Nanobody variants against small archaeal modifier protein 1

The surface that this nanobody covered on small archaeal modifier protein 1 was a stretch of beta sheet with two exposed phenylalanines, bordered by a helix, several charged side chains, a glycine-containing loop and the C-terminal tail. All structures and binding outcomes described here came from computational prediction, and none was measured.

Target sequence: MNWKLFADLAELAGDKHVSVDVEDGATVEDALEALLADRPALEDRVLEDGELRSQINILRNGTNVLTQEEGLETDLEAGDELALFPPVSGG

Starting nanobody sequence: QWQLVESGGGLVQAGGSLRLSCTASGFLVSEISMGWYRQTAGNEREWVAFILSTGSIVYADSVKGRFTISRDNAKNTVYLQMNSLKPEDTAVYYCAAEDDGYIEPSWGQGTPVTVSS

Computed backbone of the complex, before any changes:
């Protein structure tokens, strides 16, 4: 599963693209947990008190999972590409 | 060398509209994820809108429904249509191109927008 990181997330991670391994039947949440385990510096920008920060945007193949699909419980398929945008400060 | 030139900024009354333009050279806007950031004095730049190379579009929550990003591949130009402007939208707006070879985007020089109450 491939993550593309936008805005300051790429700088925090040290890479624009991060590949994570997930099992068959994995969800967006599983891929996000794998990403944060691989790149812990991202955690405080993405989570607050263990929950996804409001104003995070996650795209699966160009579709916003939080507004147009099942959110973090959206099922992943082989070949899916994920994009992560951080919250804006002061928003 | 990639270059980005923003234009279209200015002074506008609250509730008004502006259209920003970003003309690229050295690359095709159709092949690169493009975005707009803005920056107020004393603060970091924050992203506003992106149009990905695939054509997918994402907006920051504070501008969703008011701003529209688009591109014209024939003119190699990306636009930000800003409607229902608020004083909080006052900032210098920067066009950005996401070069996969670098962690930092390529930036334009910025175009200032002032929204008066």
């Amino acid at each position: 599963m491939n993550w593309k990181l936008f805005a300051d997330l790429a700088e925090l991670a040290g890479d624009k693209h991060v590949s994570v391994d997930v099992e068959d039947g994995a969800t967006v949440e599983d891929a996000l947990e794998a990403l944060l385990a691989d790149r812990p510096a991202l955690e405080d920008r993405v989570l607050e008190d263990g929950e996804l920060r409001s104003q995070i945007n996650i795209l699966r193949n160009g579709t916003n999972v939080l507004t147009q699909e099942e959110g973090l419980e959206t099922d992943l398929e082989a070949g899916d590409e994920l994009a992560l945008f951080p919250p804006v400060s002061g928003g | 060398q990639w270059q980005l030139v923003e234009s279209g900024g200015g002074l506008v009354q609250a509730g008004g509209s502006l259209r920003l333009s970003c003309t690229a050279s050295g690359f095709l806007v159709s092949e690169i994820s493009m975005g707009w950031y803005r920056q107020t004095a004393g603060n970091e730049r924050e992203w506003v809108a992106f149009i990905l190379s695939t054509g997918s579009i994402v907006y920051a929550d504070s501008v969703k429904g008011r701003f529209t990003i688009s591109r014209d591949n024939a003119k190699n130009t990306v636009y930000l249509q800003m409607n229902s402007l608020k004083p909080e939208d006052t900032a210098v707006y920067y066009c950005a191109a996401e070069d996969d070879g670098y962690i930092e985007p390529s930036w334009g020089q910025g175009t200032p927008v002032t929204v008066s109450s």

Numbering runs sequentially along each chain and follows no antibody scheme. In the starting model, the binder's CDR2 lay over target Phe6 and Phe85, its framework residue Trp47 rested against target Ala7, Phe85, Pro86 and Val88, and its CDR3 reached target Lys4, Lys16 and the helix. Each variant was built on the best design up to that point, called the reference, and compared with it. All replacements were in the binder.

Leu28Thr + Tyr102Lys was predicted to be harmless, with no clear gain, and was not kept. Position 28 in CDR1 had no lasting contact with the target as either residue. Position 102 in CDR3 hydrogen-bonded to target Lys16 through its backbone, which lysine did just as tyrosine had. Binder Val58 picked up a contact with target Leu59, to no evident benefit.

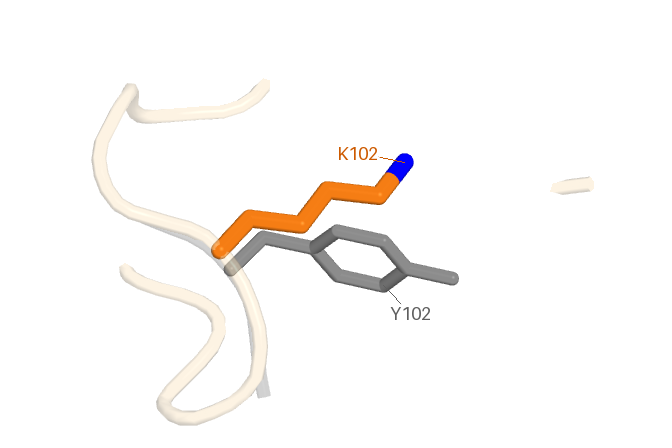
Tyr102Lys is shown with the old side chain in gray and the new one in orange, with no target residue (blue in the close-ups) near enough to draw. Only one of the repeated predictions is pictured each time, with dashes for its possible hydrogen bonds; the text counts only contacts that most of the models share.

Ser33Arg was predicted to be very damaging. The small CDR1 serine had only grazed target Lys4 and Phe6, and with arginine there the nanobody could not be placed reliably on the target. A long, positively charged side chain probably suffered from both crowding and repulsion by Lys4.

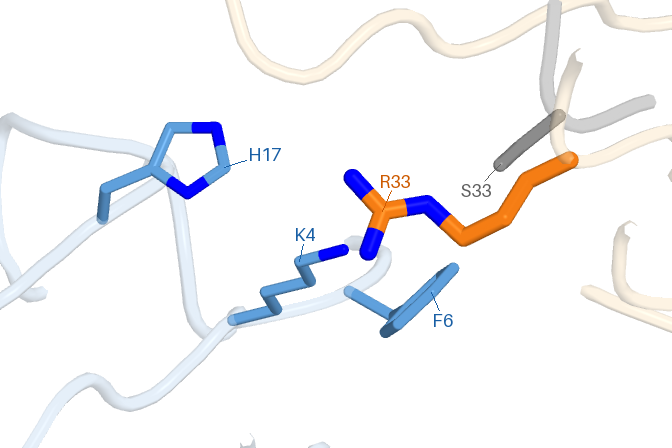
Ser33Arg is shown beside target Lys4, Phe6 and His17.

With Phe50Thr + Leu52Tyr, the modelled interaction got much weaker. In the reference, binder Phe50 lay against target Phe6 and Phe85, and binder Leu52 also covered Phe6. The variant had no dependable binding mode. Threonine would offer far less hydrophobic surface and tyrosine would need more room than leucine, but the two effects could not be separated.

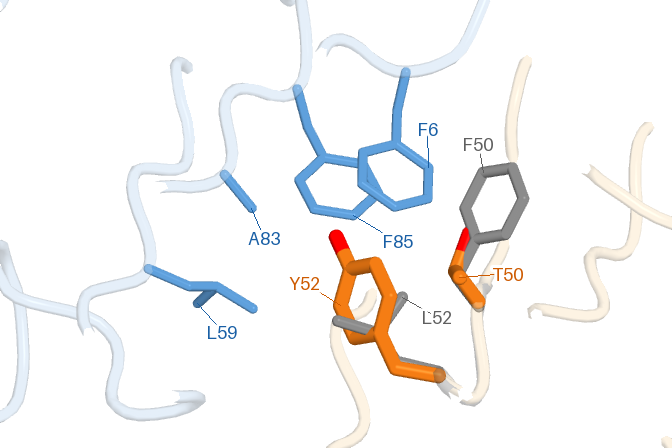
Phe50Thr + Leu52Tyr is overlaid on the reference pose with target Phe6, Leu59, Ala83 and Phe85.

Predicted affinity fell sharply for Ser33Leu + Asp100Glu. Binder Asp100 in CDR3 had formed a salt bridge with target Lys4, the same lysine that Ser33 approached. Glutamate preserved the charge but carried it one carbon farther out, while leucine added nonpolar bulk near the lysine. Either might have upset this corner, and the model was too uncertain to show which.

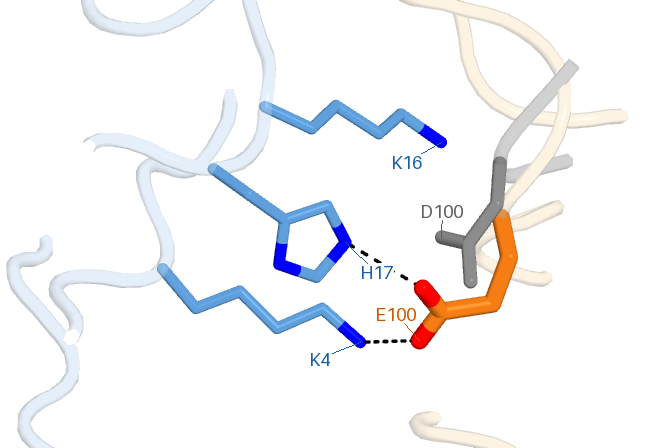
Asp100Glu is shown with target Lys4, Lys16 and His17.

Ser33Trp + Val58Met was predicted to diminish binding greatly, and it gave no trustworthy complex. Binder Val58 had sat against target Asn57 and Phe85, where a longer methionine might fit poorly. Tryptophan, like arginine and leucine, also enlarged position 33. That pattern suggested limited room beside target Lys4 and Phe6, although only arginine had been tested alone.

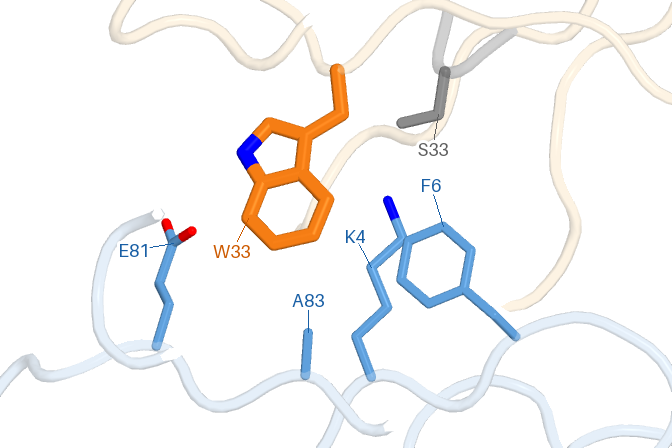
Ser33Trp is shown among target Lys4, Phe6, Glu81 and Ala83.

Glu98Gln was predicted to be severely harmful. The CDR3 glutamate had leaned on target Phe6 while forming a salt bridge with target Lys16, and without it the nanobody had no well-defined position. Glutamine is nearly the same size and shape but neutral, so the lost negative charge was the likeliest cause.

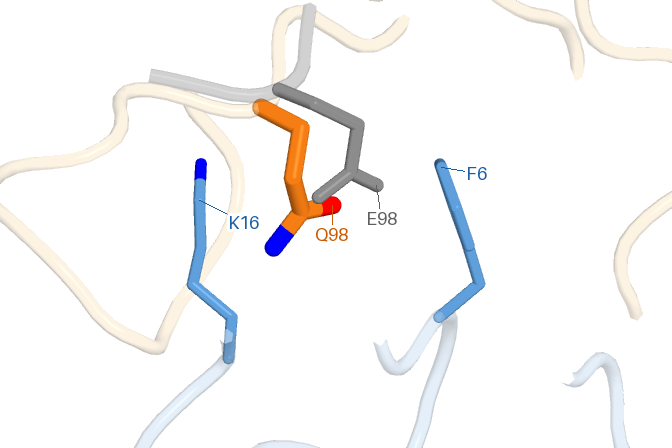
Glu98Gln is shown next to target Phe6 and Lys16.

Ser56Gly was predicted to boost binding substantially, and this variant became the reference. The CDR2 serine had pressed against target Gly62, whereas glycine only skimmed Gly62 and Leu59. Elsewhere, binder Leu52 gained contact with target Phe85 and binder Ile103 with target Asp15, while binder Tyr37 lost its contact with target Ala7. Having no side chain and more backbone freedom, glycine may have let CDR2 settle more closely onto the sheet.

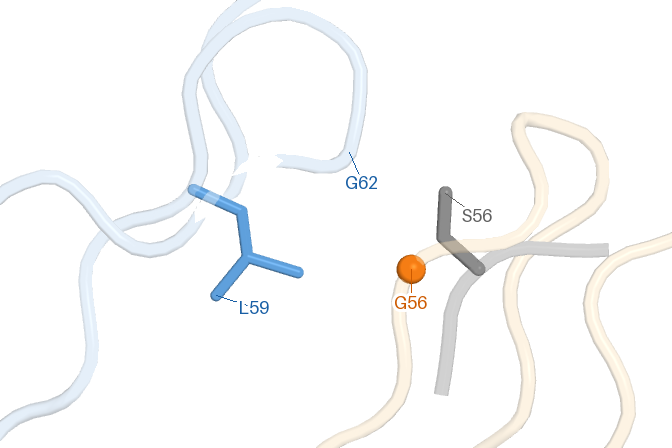
Ser56Gly is shown facing target Leu59 and Gly62.

Glu98Thr made the modelled interaction far weaker than that of the new reference, leaving no credible bound arrangement. Short, branched and uncharged, threonine could not replace the salt bridge to target Lys16 and probably covered target Phe6 less well. Together with the glutamine result, this pointed to a need for an acid here.

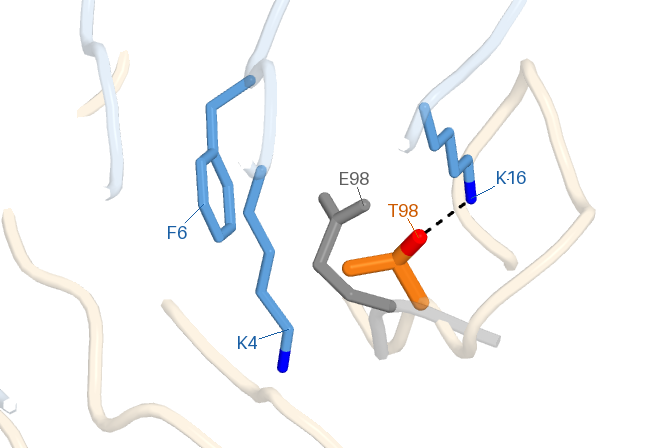
Glu98Thr is shown with target Lys4, Phe6 and Lys16.

For Phe50Ala + Ile103Pro, predicted affinity fell steeply, and the binding geometry became uncertain. Alanine removed the ring that had covered target Phe6 and Phe85. Proline replaced a CDR3 isoleucine that had lain along target Ala10, Glu11, Gly14 and Asp15, at the helix and the loop after it, and would also restrict the backbone. With two patches changed at once, neither could be blamed alone.

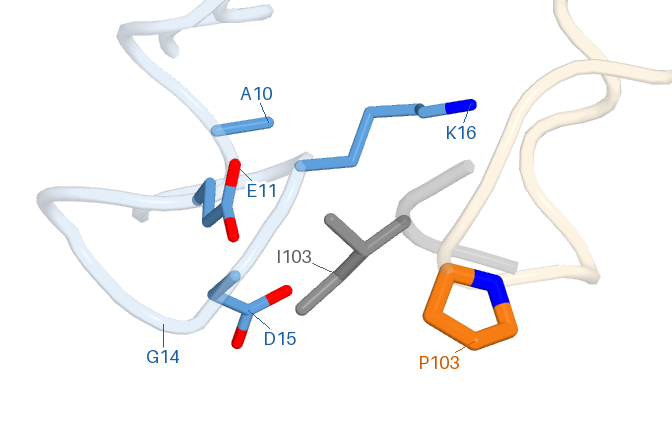
Ile103Pro is overlaid on the reference pose with target Ala10, Glu11, Gly14, Asp15 and Lys16.

Phe50Trp + Tyr59Thr was predicted to be harmful. Tryptophan still met both target phenylalanines, while threonine gave up the tyrosine's faint contact with target Asn57. Binder Leu52 reached target Leu59, but binder Trp47 came away from target Ala7. The larger ring may have displaced its neighbours, though the change at position 59 could also have been responsible.

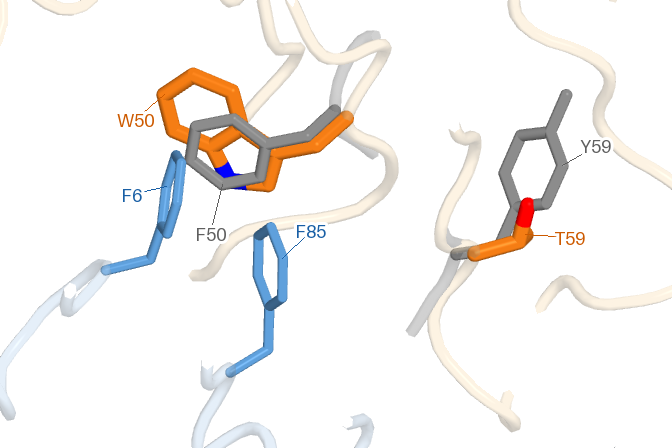
Phe50Trp + Tyr59Thr is shown with target Phe6 and Phe85.

The modelled interaction got weaker with Asp100His. In the reference, the aspartate formed a salt bridge with target Lys4 and both touched and hydrogen-bonded to target His17. Histidine kept no consistent contact, and the backbone hydrogen bonds from binder Asp99 and Tyr102 to target Lys16 disappeared too. The aspartate therefore seemed to hold this part of CDR3 in place. A new contact between binder Leu52 and target Leu59 did not compensate.

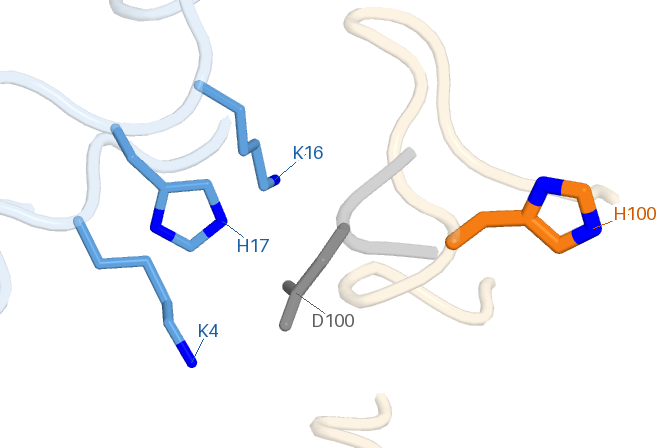
Asp100His is shown near target Lys4, Lys16 and His17.

Leu52Ile was predicted to be tolerated, leaving the reference as it was. Isoleucine kept the contacts with target Phe6 and Phe85 and added one with target Leu59. This hydrophobic patch apparently accepted either branching pattern, and the extra contact brought no clear advantage.

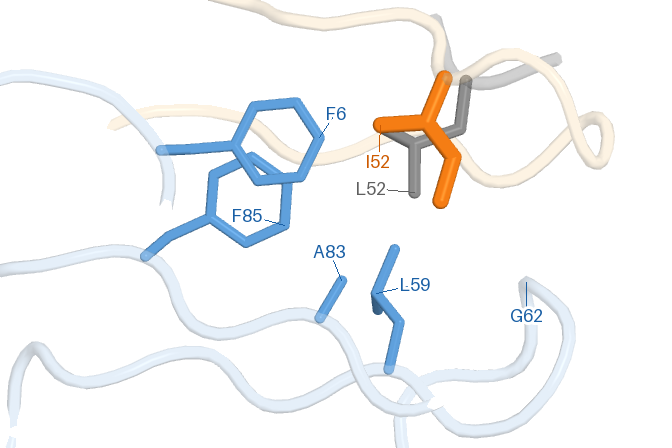
Leu52Ile is shown against target Phe6, Leu59, Gly62, Ala83 and Phe85.

With Thr54Asn + Tyr102Lys, predicted affinity rose greatly, and both replacements joined Gly56 in the reference. The contacts did not explain the gain. Asparagine in CDR2, like threonine, only brushed target Asn61, Gly62 and Glu81, and position 102 kept its backbone hydrogen bond to target Lys16. Tyr102Lys had made little difference earlier, but with another partner and in another background, so the credit stayed with the pair.

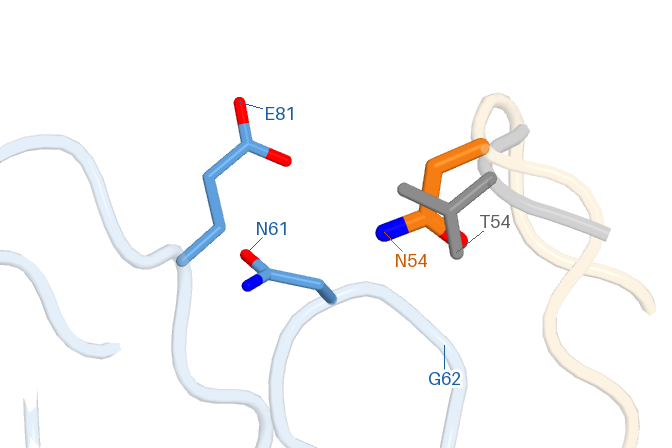
Thr54Asn is shown beside target Asn61, Gly62 and Glu81.

Ile57Thr left predicted affinity about level and was not carried forward. Either side chain at this CDR2 position made only glancing contact with target Leu59 and Gly62, which probably explained why a polar residue could stand in for a hydrophobic one. Binder Ser33 gained a hydrogen bond to target Lys4 and binder Leu52 touched target Leu59, without changing the outcome.

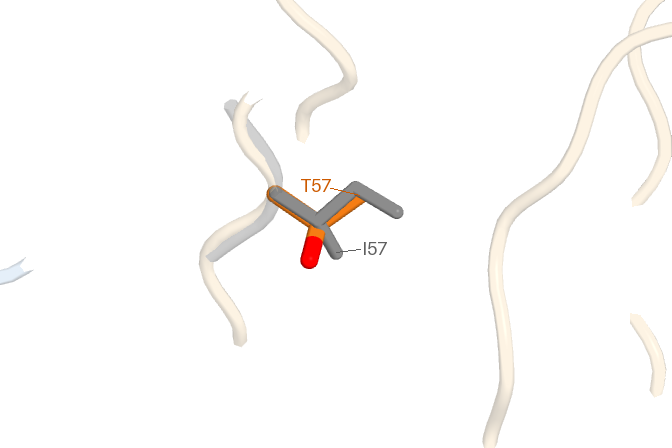
Ile57Thr is shown with no target residue close enough to draw.

Gly56Asn + Tyr59Gln was predicted to be highly damaging. Asparagine rested on target Gly62 and hydrogen-bonded to its backbone, while glutamine lost the tyrosine's light touch on target Asn57. Binder Glu46 gained hydrogen bonds to target Ser89, binder Tyr37 returned to target Ala7, and binder Leu52 left target Phe85. Those last two shifts reversed changes seen with Ser56Gly, suggesting that a side chain at 56 propped CDR2 away from the sheet despite the added hydrogen bonds. A cost from losing Tyr59 could not be excluded.

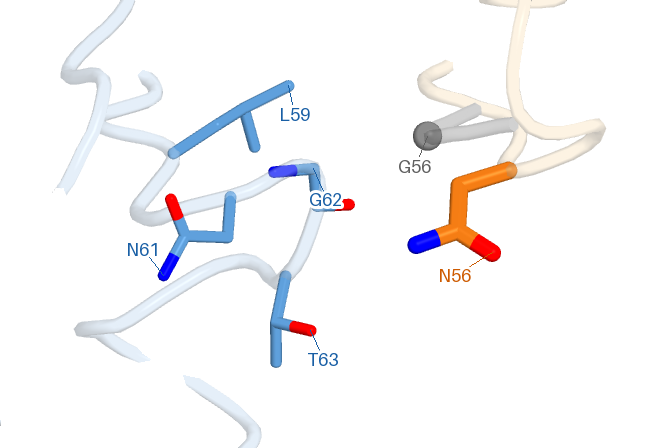
Gly56Asn is shown with target Leu59, Asn61, Gly62 and Thr63.

Ser33Asp was predicted to be advantageous and was added to the reference. Serine had by now been resting against target Phe6, and aspartate kept that contact while forming a salt bridge with target Lys4. Binder Asp100 also made closer contact with target His17. A short acid apparently fitted the space and complemented the lysine, consistent with the poor predictions for variants carrying arginine, leucine or tryptophan here.

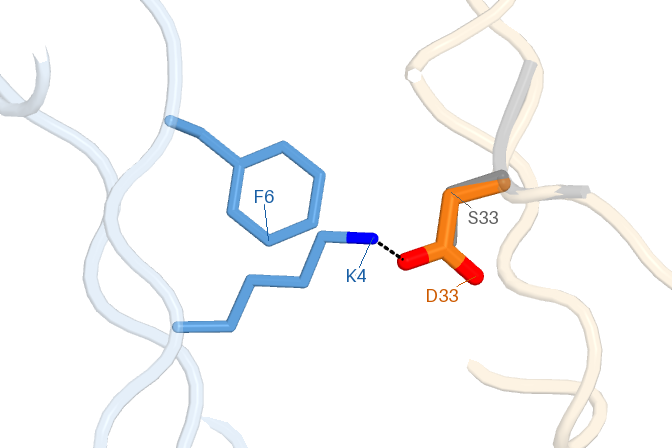
Ser33Asp is shown next to target Lys4 and Phe6.

Val58Asn was predicted to diminish binding. Asparagine still contacted target Asn57 and Phe85, but binder Trp47 lost its packing against target Pro86, binder Glu98 came off target Phe6, and binder Asp100 lost its salt bridge with target Lys4. A polar amide probably suited the Phe85 ring less well than valine, and the scattered losses suggested a small shift of the whole nanobody.

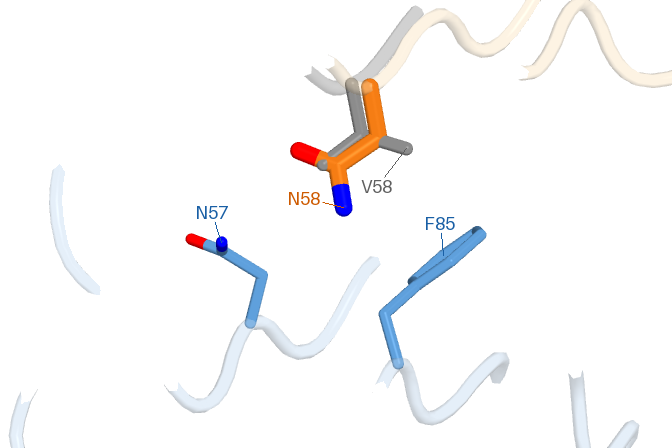
Val58Asn is shown against target Asn57 and Phe85.

The modelled interaction was about as strong with Asp99Pro as without it, so the reference kept aspartate. That CDR3 residue had made a backbone hydrogen bond to target Lys16, which proline scarcely reached. The hydrogen bonds from binder Asp100 to target His17 and from the binder Lys102 backbone to target Lys16 also went. These bonds may have mattered little, or a stiffer loop may have offset their loss.

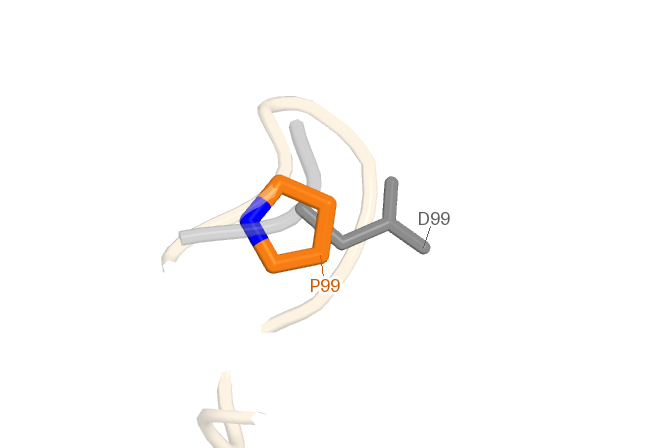
Asp99Pro is shown alone, as no target residue lies near enough to draw.

Ile57Leu was predicted to be harmless but no more helpful than isoleucine, and it was not kept. Leucine stayed at the fringe of target Leu59 and Gly62, as its predecessor had. Binder Leu52 gained contact with target Leu59 while binder Trp47 lost contact with target Phe85. As with threonine, the identity of this peripheral side chain seemed unimportant.

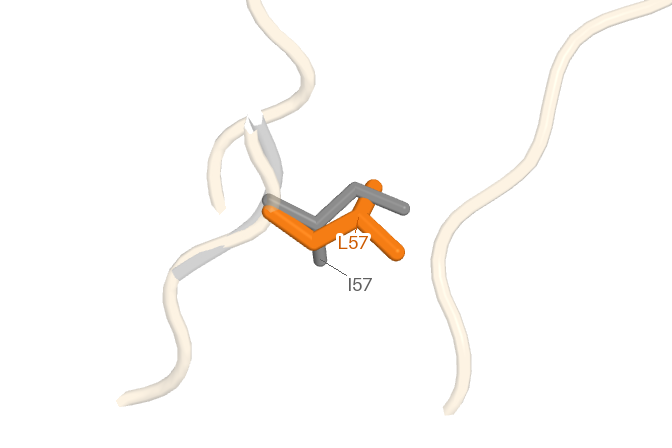
Ile57Leu is shown without target residues, none being within drawing range.

The best design overall carried Ser33Asp + Thr54Asn + Ser56Gly + Tyr102Lys, and its predicted binding was far stronger than that of the start. Its interface was modelled with confidence and included a hydrogen bond from binder Asn54 to target Glu81, which had not been evident when that replacement first appeared.

Final nanobody sequence: QWQLVESGGGLVQAGGSLRLSCTASGFLVSEIDMGWYRQTAGNEREWVAFILSNGGIVYADSVKGRFTISRDNAKNTVYLQMNSLKPEDTAVYYCAAEDDGKIEPSWGQGTPVTVSS

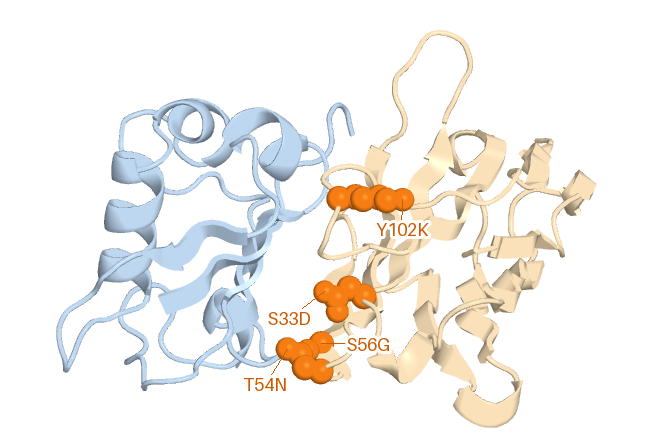
The whole final complex is shown with the target in pale blue, the binder in pale orange and the side chains that differ from the start as orange spheres.

Taken together, the predictions favored a hydrophobic centre over target Phe6 and Phe85, supplied by binder Trp47, Phe50, leucine or isoleucine at 52, and Val58, with binder Ile103 lying against the target helix. Trp47 was never varied, and Phe50 and Ile103 changed only in pairs, so their individual roles were less certain. Beside that centre, the predictions favored acids facing the target's lysines: binder Glu98 for Lys16, and binder Asp33 and Asp100 for Lys4. They also favored glycine at binder position 56, opposite target Gly62, and the binder pair Asn54 and Lys102. Binder positions 57 and 99 accepted the replacements tried.

In the binder, the predictions argued against bulk or positive charge at 33, removing the acid at 98 or 100, a polar amide at 58 and a side chain at 56. Every variant that replaced Phe50 or Tyr59 also fared worse, though always alongside another change. Extra contacts alone were a poor guide, and the favored design combined close nonpolar cover of the target's two phenylalanines with a negative partner for each of the two neighbouring lysines.